# Reshaping an antibody interface against an HPr phosphocarrier protein

The target is an HPr family phosphocarrier protein from a Planctomycetota bacterium. The site is a largely helical face with an adjoining loop, and the binder is an antibody Fv.

Target sequence: MEVERTVTVSNKYGLHARASTVLVKTATQYESDVRLGREGGDDFVDAKSILGIMSMGAECGANLCLKAEGADATDALDAISDLFKRKFDEE

Starting Fv: VH: QVQLVQSGAELKKPGSSVKVSCKASGYTLKFSIINWVKQAPGQGLEWIGRIDFRNGETHYNQDFKDKATLTVDKSTNTAYMELSSLRSEDTAVYYCARLDKLALADWGQGTLVTVSS VL: DIQMTQSPSTLSASVGDRVTITCKASENIYILLSWYQQKPGKAPKLLIYGADDLQTGVPSRFSGSGSGTDFTLTISSLQPDDFATYYCGQINLKGMTFGQGTKVEVK

A model of the two together, with the target as the first chain:
Amino acid sequence: MEVERTVTVSNKYGLHARASTVLVKTATQYESDVRLGREGGDDFVDAKSILGIMSMGAECGANLCLKAEGADATDALDAISDLFKRKFDEE
Amino acid sequence: QVQLVQSGAELKKPGSSVKVSCKASGYTLKFSIINWVKQAPGQGLEWIGRIDFRNGETHYNQDFKDKATLTVDKSTNTAYMELSSLRSEDTAVYYCARLDKLALADWGQGTLVTVSS
Amino acid sequence: DIQMTQSPSTLSASVGDRVTITCKASENIYILLSWYQQKPGKAPKLLIYGADDLQTGVPSRFSGSGSGTDFTLTISSLQPDDFATYYCGQINLKGMTFGQGTKVEVK
Repeated sequence: MEVERTVTVSNKYGLHARASTVLVKTATQYESDVRLGREGGDDFVDAKSILGIMSMGAECGANLCLKAEGADATDALDAISDLFKRKFDEE
Repeated sequence: QVQLVQSGAELKKPGSSVKVSCKASGYTLKFSIINWVKQAPGQGLEWIGRIDFRNGETHYNQDFKDKATLTVDKSTNTAYMELSSLRSEDTAVYYCARLDKLALADWGQGTLVTVSS
Repeated sequence: DIQMTQSPSTLSASVGDRVTITCKASENIYILLSWYQQKPGKAPKLLIYGADDLQTGVPSRFSGSGSGTDFTLTISSLQPDDFATYYCGQINLKGMTFGQGTKVEVK
């Protein structure tokens, strides 16, 4: 029951400290496991871990793969995809 | 909740080394980042370093780079910290703690390491 | 390295008092600030994460506020169980740093 989505980092500064914190707080609202990795890559980090997200250092323009598993996985990825679409409210 | 259980107190002589263990029970540390913290008698908290259980990647406080070595054993769900070339100022309680979300949410009970002649 | 400076170092208070402890970061840490409580002989216990989010199981008399460089922990009505030492801490990719601690003791 794994759901996948592709998102694009479109906020100017990418997944720096603020955006990463917002992502973690959003992901944590869901019971599902949520992971984030670069599109086409095989190294995924826990989206509920601030250090995992920040260490990926995804820049503006990066394409990322979201994966979620659990009862609310679709809802989790919908919420996180929305953050990327809104550019983490950074504009 | 993650429960972190640390190895027992150690009495060591100067120049020796010690290896402290930190074992999780009730949950796997597969994606966990384990931090180590020093507290000398009567003093505050001092961060030593952290290790990512997933890939073994470490980051150290510069002050401990030549003192502490962090490792993990995935098969036993255990993190380790080795302190080398022990001196009296290494006498302290050492904690392991798991990063959850934005902070150190789960702490081990602490391991007293005493270094004396 | 980011320095965390707490004030005061020691605070004498009575049960029922409103207690305020401050923590100042040497540079902008956004809301990546946490508060910990420690009693003698015990491990630290997380109270507040993300500057103002209460950890599960922590009494609602504890609250946190602030962002950027200036942060505050408030105990709205001090209880006997709250006499302890409090630490703020920050985390980033380079590591963690803690404030020097604030001991809250019986007046």

Numbering runs sequentially along each chain. Antibody residues carry a VH or VL prefix, and unprefixed residues belong to the target. The structures here are models, and every shift in binding comes from calculation, not experiment.

In the starting complex, the Fv covers a hydrophobic patch formed by V24, I50, L51 and M54, with the charged R18, K25 and D43 around its rim. Each trial makes one substitution in the parent sequence, meaning the best design up to that point.

## VH L102I

Replacing leucine with isoleucine at VH 102, in CDR-H3, lowers predicted affinity. The leucine lies against T21, V24 and I50, whereas the variant cannot be placed reliably on the target. The two side chains are equal in size and similarly hydrophobic, so shape is the likely issue: isoleucine branches closer to the backbone.

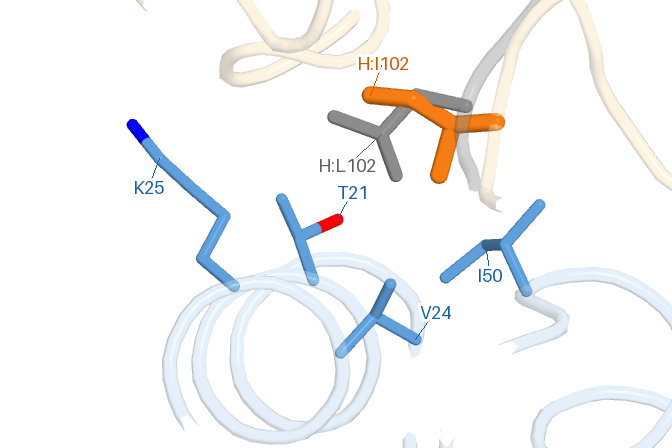
VH L102I is shown with the old side chain in gray, the new one in orange, and target residues T21, V24, K25 and I50 in blue. Throughout, dashed lines are the polar contacts of just the one model drawn; the text goes by what most predictions agree on, which may be fewer bonds.

## VH K101T

Next door, VH K101T ranks worse than the parent sequence. The lysine rests on T28 while its main chain hydrogen-bonds to the backbone of K48 and I50. The threonine variant yields no trustworthy complex, but a short, β-branched residue might both fall short of T28 and disturb that backbone pairing.

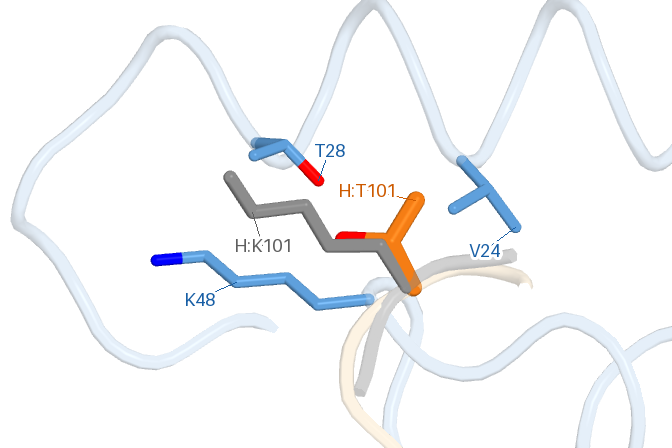
VH K101T is shown beside target V24, T28 and K48.

## VH R50D

The charge reversal VH R50D, in CDR-H2, leaves predicted binding about where it was. Arginine leans on L51, which aspartate only grazes. This suggests that neither that packing nor the positive charge contributes much on balance. The parent sequence keeps its arginine.

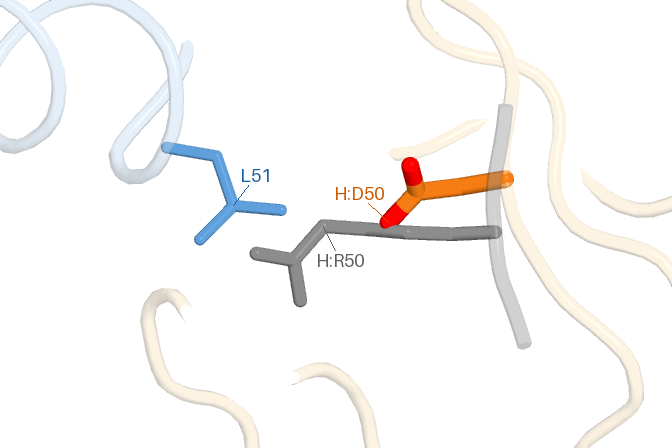
VH R50D appears with target L51.

## VL D52G

With VL D52G, in CDR-L2, predicted affinity rises sharply. The aspartate only brushes K25, and glycine makes no lasting contact, so direct interactions do not explain the gain. Glycine may let the loop settle differently, or it may relieve crowding of negative charge beside VL D53. The substitution is carried forward.

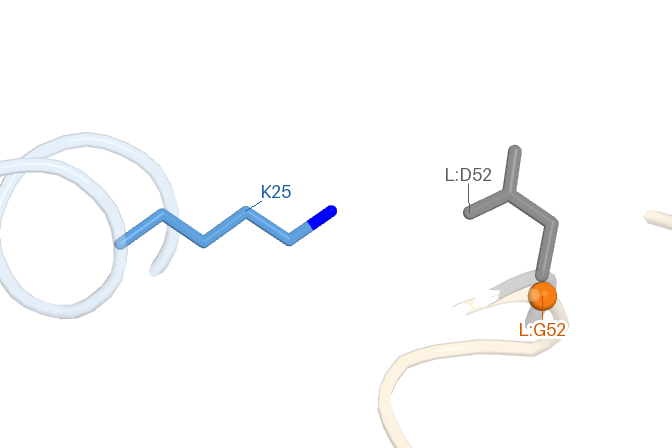
VL D52G is drawn near target K25.

## VL Y30D

Predicted binding is weaker with VL Y30D, in CDR-L1. Tyrosine spans R18 and T21, while aspartate reaches only R18. An acid beside an arginine looks attractive on paper, but the ring's broad contact with the helix seems to be worth more.

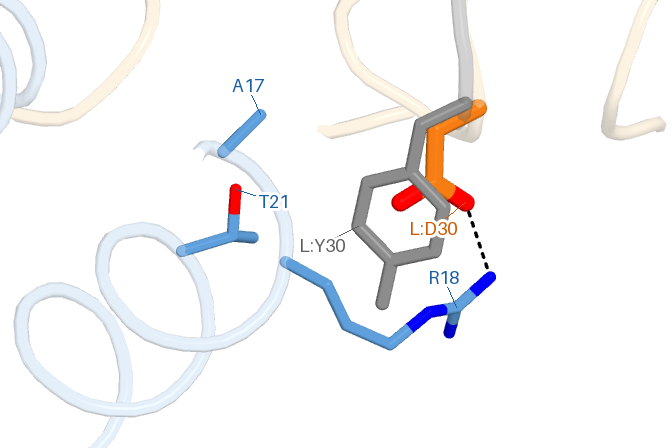
VL Y30D is shown with target A17, R18 and T21.

## VH D100Y

Back in CDR-H3, VH D100Y ranks better and joins the parent sequence. Aspartate scarcely reaches K48, whereas tyrosine lies against it, as aromatic rings often do along a lysine's aliphatic stem. The improvement comes even though VH I33 loses contact with L51 and VL I31 with T21. It could reflect the new packing, the removal of a poorly paired charge, or both.

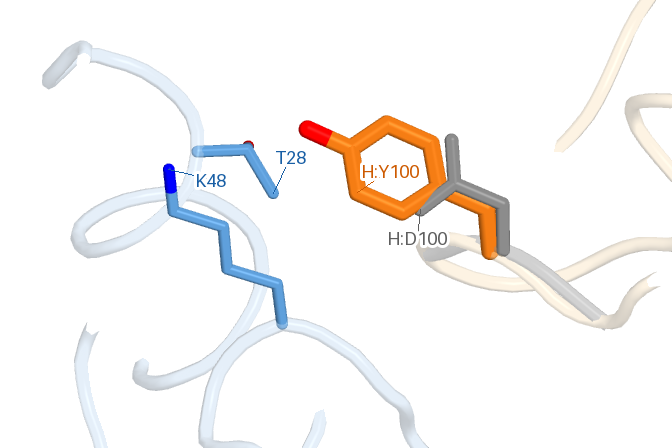
VH D100Y appears alongside target T28 and K48.

## VL D53Q

The predicted effect of VL D53Q, in CDR-L2, is strongly negative. The aspartate forms a salt bridge with K25, and with glutamine there is no dependable model of the complex. A neutral amide cannot supply the same charge pairing, which suggests that this bridge is an important anchor.

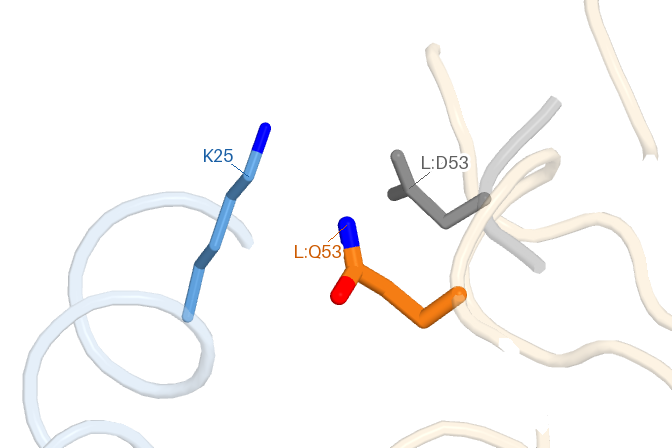
VL D53Q is shown next to target K25.

## VL I91D

Predicted affinity falls steeply with VL I91D, in CDR-L3. Isoleucine sits against L51 in the hydrophobic middle of the site, and the variant's binding geometry is uncertain. The probable cost is stripping water from a carboxylate and leaving it to face a leucine.

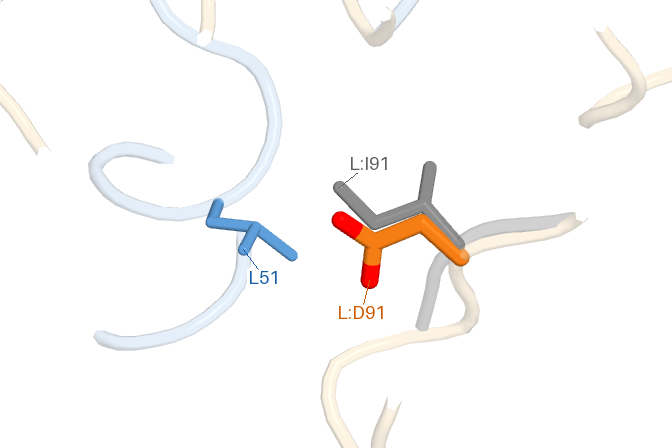
VL I91D, superimposed on the parent's pose, is shown with target L51.

## VH R54H

In CDR-H2, VH R54H ranks worse. Arginine forms a salt bridge with D43, while histidine finds no consistent partner. Contacts appear elsewhere: VH K30 pairs with D33, VH F31 meets D46, and VH Y100 reaches T28. These may signal a shifted fit, but with contacts both lost and gained, the cause of the decline is unclear.

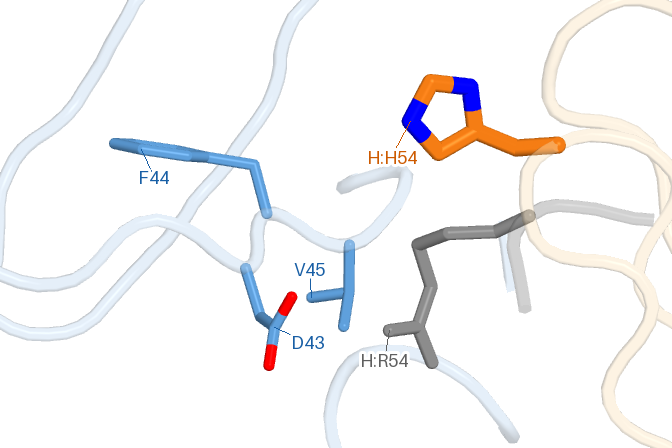
VH R54H is drawn with target D43, F44 and V45.

## VH L102F

Predicted binding becomes much weaker with VH L102F. Phenylalanine keeps the leucine's contacts with T21, V24 and I50 and adds K25, but VL Y30 comes away from R18. The ring may be too bulky for this spot, wedging the neighbouring loop off the helix. Touching more residues need not mean fitting better.

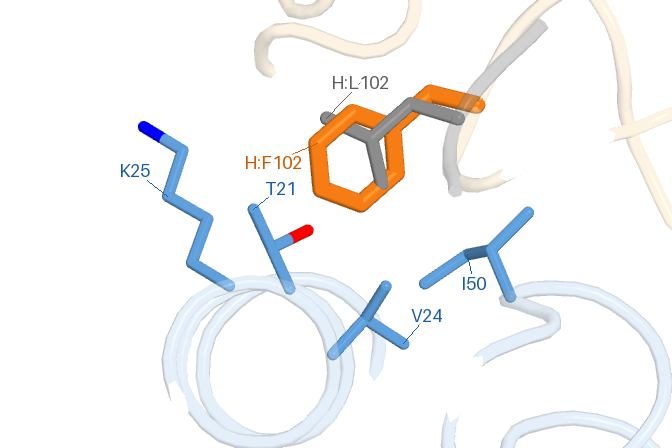
VH L102F is shown among target T21, V24, K25 and I50.

## VL Y30E

The substitution VL Y30E has a negative predicted effect. In the current parent sequence, tyrosine covers A17, R18 and T21. Glutamate merely skims the first two, although VL I31 regains T21. Both acids now rank below tyrosine, which supports the idea that this position depends on packing surface more than on complementing the charge of R18.

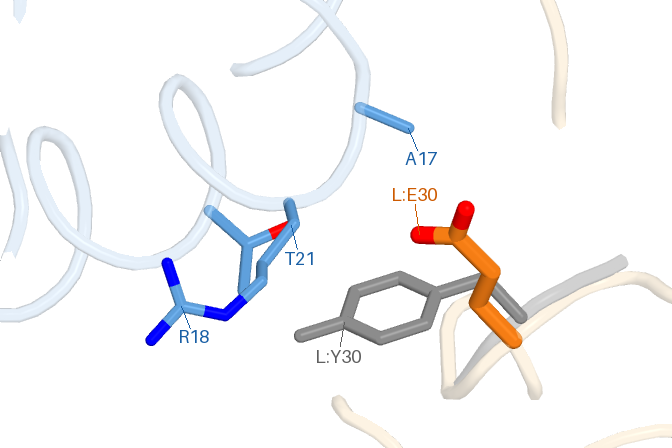
VL Y30E appears beside target A17, R18 and T21.

## VH L102Y

VH L102Y ranks far below the parent sequence. The leucine's fit against T21, V24 and I50 gives way to a complex too uncertain to interpret. Together with the isoleucine and phenylalanine results, this points to a snug recess that is sensitive to branching and especially intolerant of aromatic bulk.

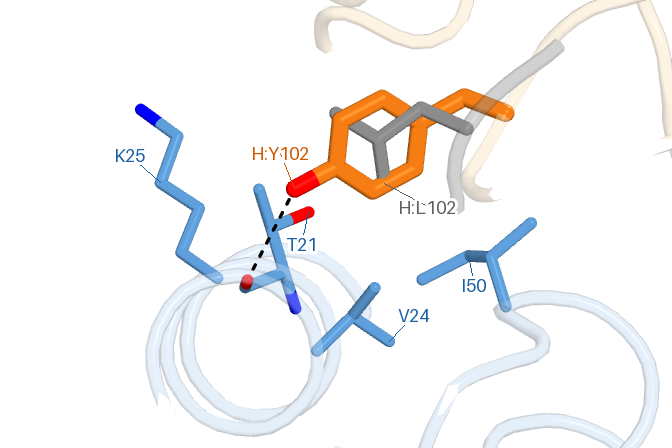
VH L102Y is drawn with target T21, V24, K25 and I50.

## VH L99N

Predicted affinity rises with VH L99N, in CDR-H3. Leucine simply rests on L51. Asparagine preserves that contact and adds hydrogen bonds to S49 and to the backbone of I50 and L51. Around it, VH I33 returns to L51, VL I31 returns to T21, and VH L102 extends its contacts to K25.

S49 lies just before the helix that carries I50 and L51, and the first turn of a helix has unpaired backbone groups. Asparagine plausibly suits this otherwise greasy spot because its amide finds partners there. The substitution enters the parent sequence.

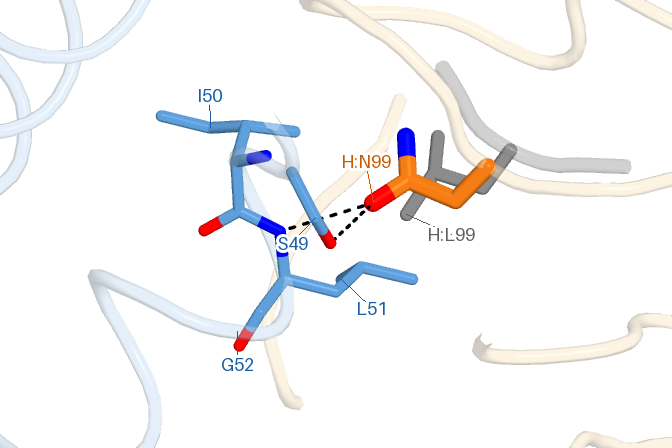
VH L99N is shown against target S49, I50, L51 and G52.

## VH R54F

VH R54F is essentially neutral in the ranking and is not retained. Arginine here lies against D43, forms a salt bridge with it, and hydrogen-bonds to the F44 backbone. Phenylalanine keeps only the packing. Meanwhile VH N55 gains a hydrogen bond to D43, VH F31 meets D46, and VH N99 settles against S49. These may compensate, and the salt bridge appears dispensable in this background.

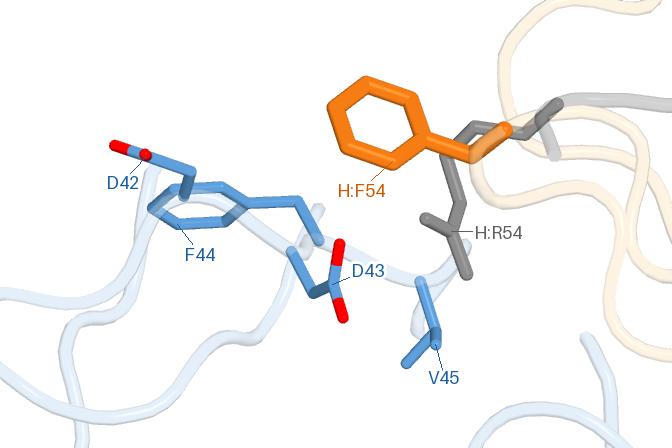
VH R54F appears with target D42, D43, F44 and V45.

## VL L32F

In CDR-L1, VL L32F causes a large fall in predicted affinity. Leucine contacts M54, and phenylalanine reaches A17 and I50 as well. However, VH N99 loses its hydrogen bond to the I50 backbone, VH L102 leaves K25, and VL Y30 leaves T21. As at VH 102, a larger ring seems to gain its own contacts at its neighbours' expense.

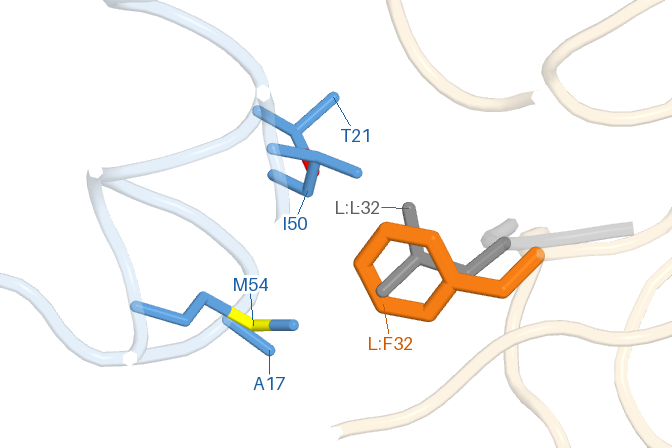
VL L32F is shown with target A17, T21, I50 and M54.

## VL L93I

Predicted binding hardly changes with VL L93I, in CDR-L3, so leucine stays. Both isomers lie against M54 and S55. The same exchange is unfavourable at VH 102, which suggests that this part of the surface is less particular about branching.

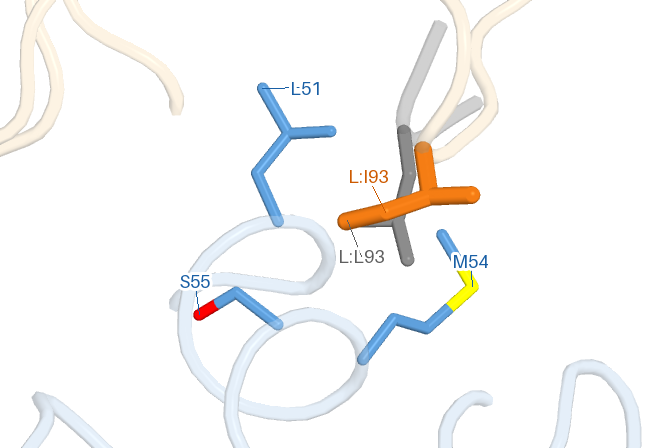
VL L93I is drawn beside target L51, M54 and S55.

## VH Y100Q

VH Y100Q ranks about level with the parent sequence, which keeps tyrosine. Glutamine trades the packing against K48 for a hydrogen bond to D46, and VH N99 gains packing with S49. Since two quite different neutral residues serve similarly, the earlier gain here may owe more to removing aspartate than to adding a ring.

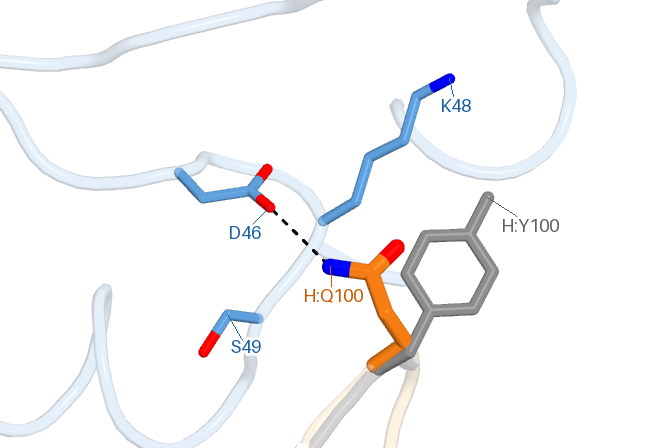
VH Y100Q is shown near target D46, K48 and S49.

## VH R54K

The conservative substitution VH R54K makes no appreciable difference to predicted affinity, and arginine remains. Lysine only brushes D43 and F44, without the arginine's salt bridge or backbone hydrogen bond. Those interactions again look optional, so their loss is not a sufficient explanation for the histidine result, which comes from an earlier parent sequence.

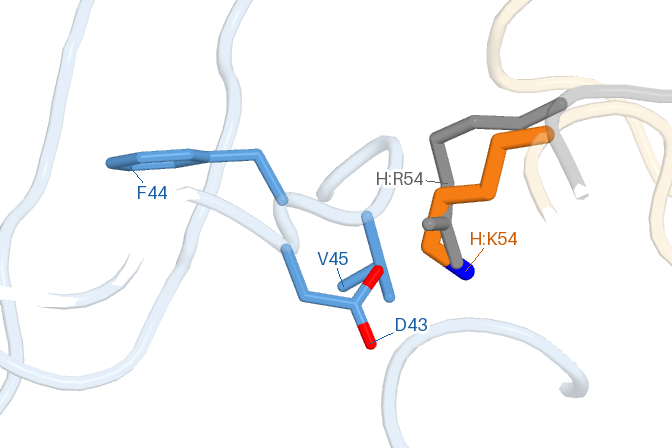
VH R54K appears next to target D43, F44 and V45.

## The final design: VH L99N/D100Y with VL D52G

The best design combines VH L99N/D100Y with VL D52G. It ranks far better than the starting Fv, and its interface is modelled with confidence.

Final Fv: VH: QVQLVQSGAELKKPGSSVKVSCKASGYTLKFSIINWVKQAPGQGLEWIGRIDFRNGETHYNQDFKDKATLTVDKSTNTAYMELSSLRSEDTAVYYCARNYKLALADWGQGTLVTVSS VL: DIQMTQSPSTLSASVGDRVTITCKASENIYILLSWYQQKPGKAPKLLIYGAGDLQTGVPSRFSGSGSGTDFTLTISSLQPDDFATYYCGQINLKGMTFGQGTKVEVK

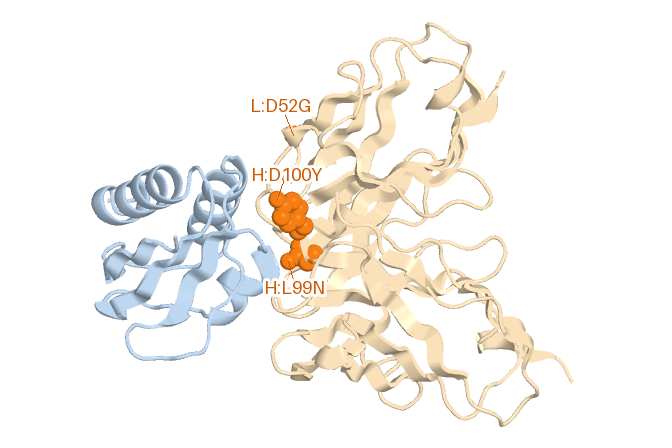
The whole final complex is shown with the target in pale blue, the binder in pale orange, and the side chains that differ from the start as orange spheres.

## What this target wants from a binder

At the centre, the predictions favor closely fitted aliphatic side chains: leucine at VH 102 against T21, V24 and I50, leucine at VL 32 against M54, and isoleucine at VL 91 against I50 and L51. They also favor polar groups placed to meet the target's backbone. Asparagine at VH 99 bonds to the start of the helix at I50 and L51, while VH K101 pairs main chain to main chain with K48 and I50 and lays its long side chain on T28.

At the rim, the preferred residues are an aspartate at VL 53 to pair with K25, a glycine beside it at VL 52, and a tyrosine at VL 30 across R18 and T21. VH 100 does well with a neutral residue, either tyrosine or glutamine. There is more latitude at VH 50, VL 93 and VH 54, although histidine is disfavored at the last of these.

The changes to avoid, on these predictions, are aromatic bulk at VH 102 or VL 32, β-branching at VH 101 or VH 102, an acid at VL 91 or VL 30, and loss of the charge at VL 53. An added contact is most promising when it leaves the neighbouring core interactions intact.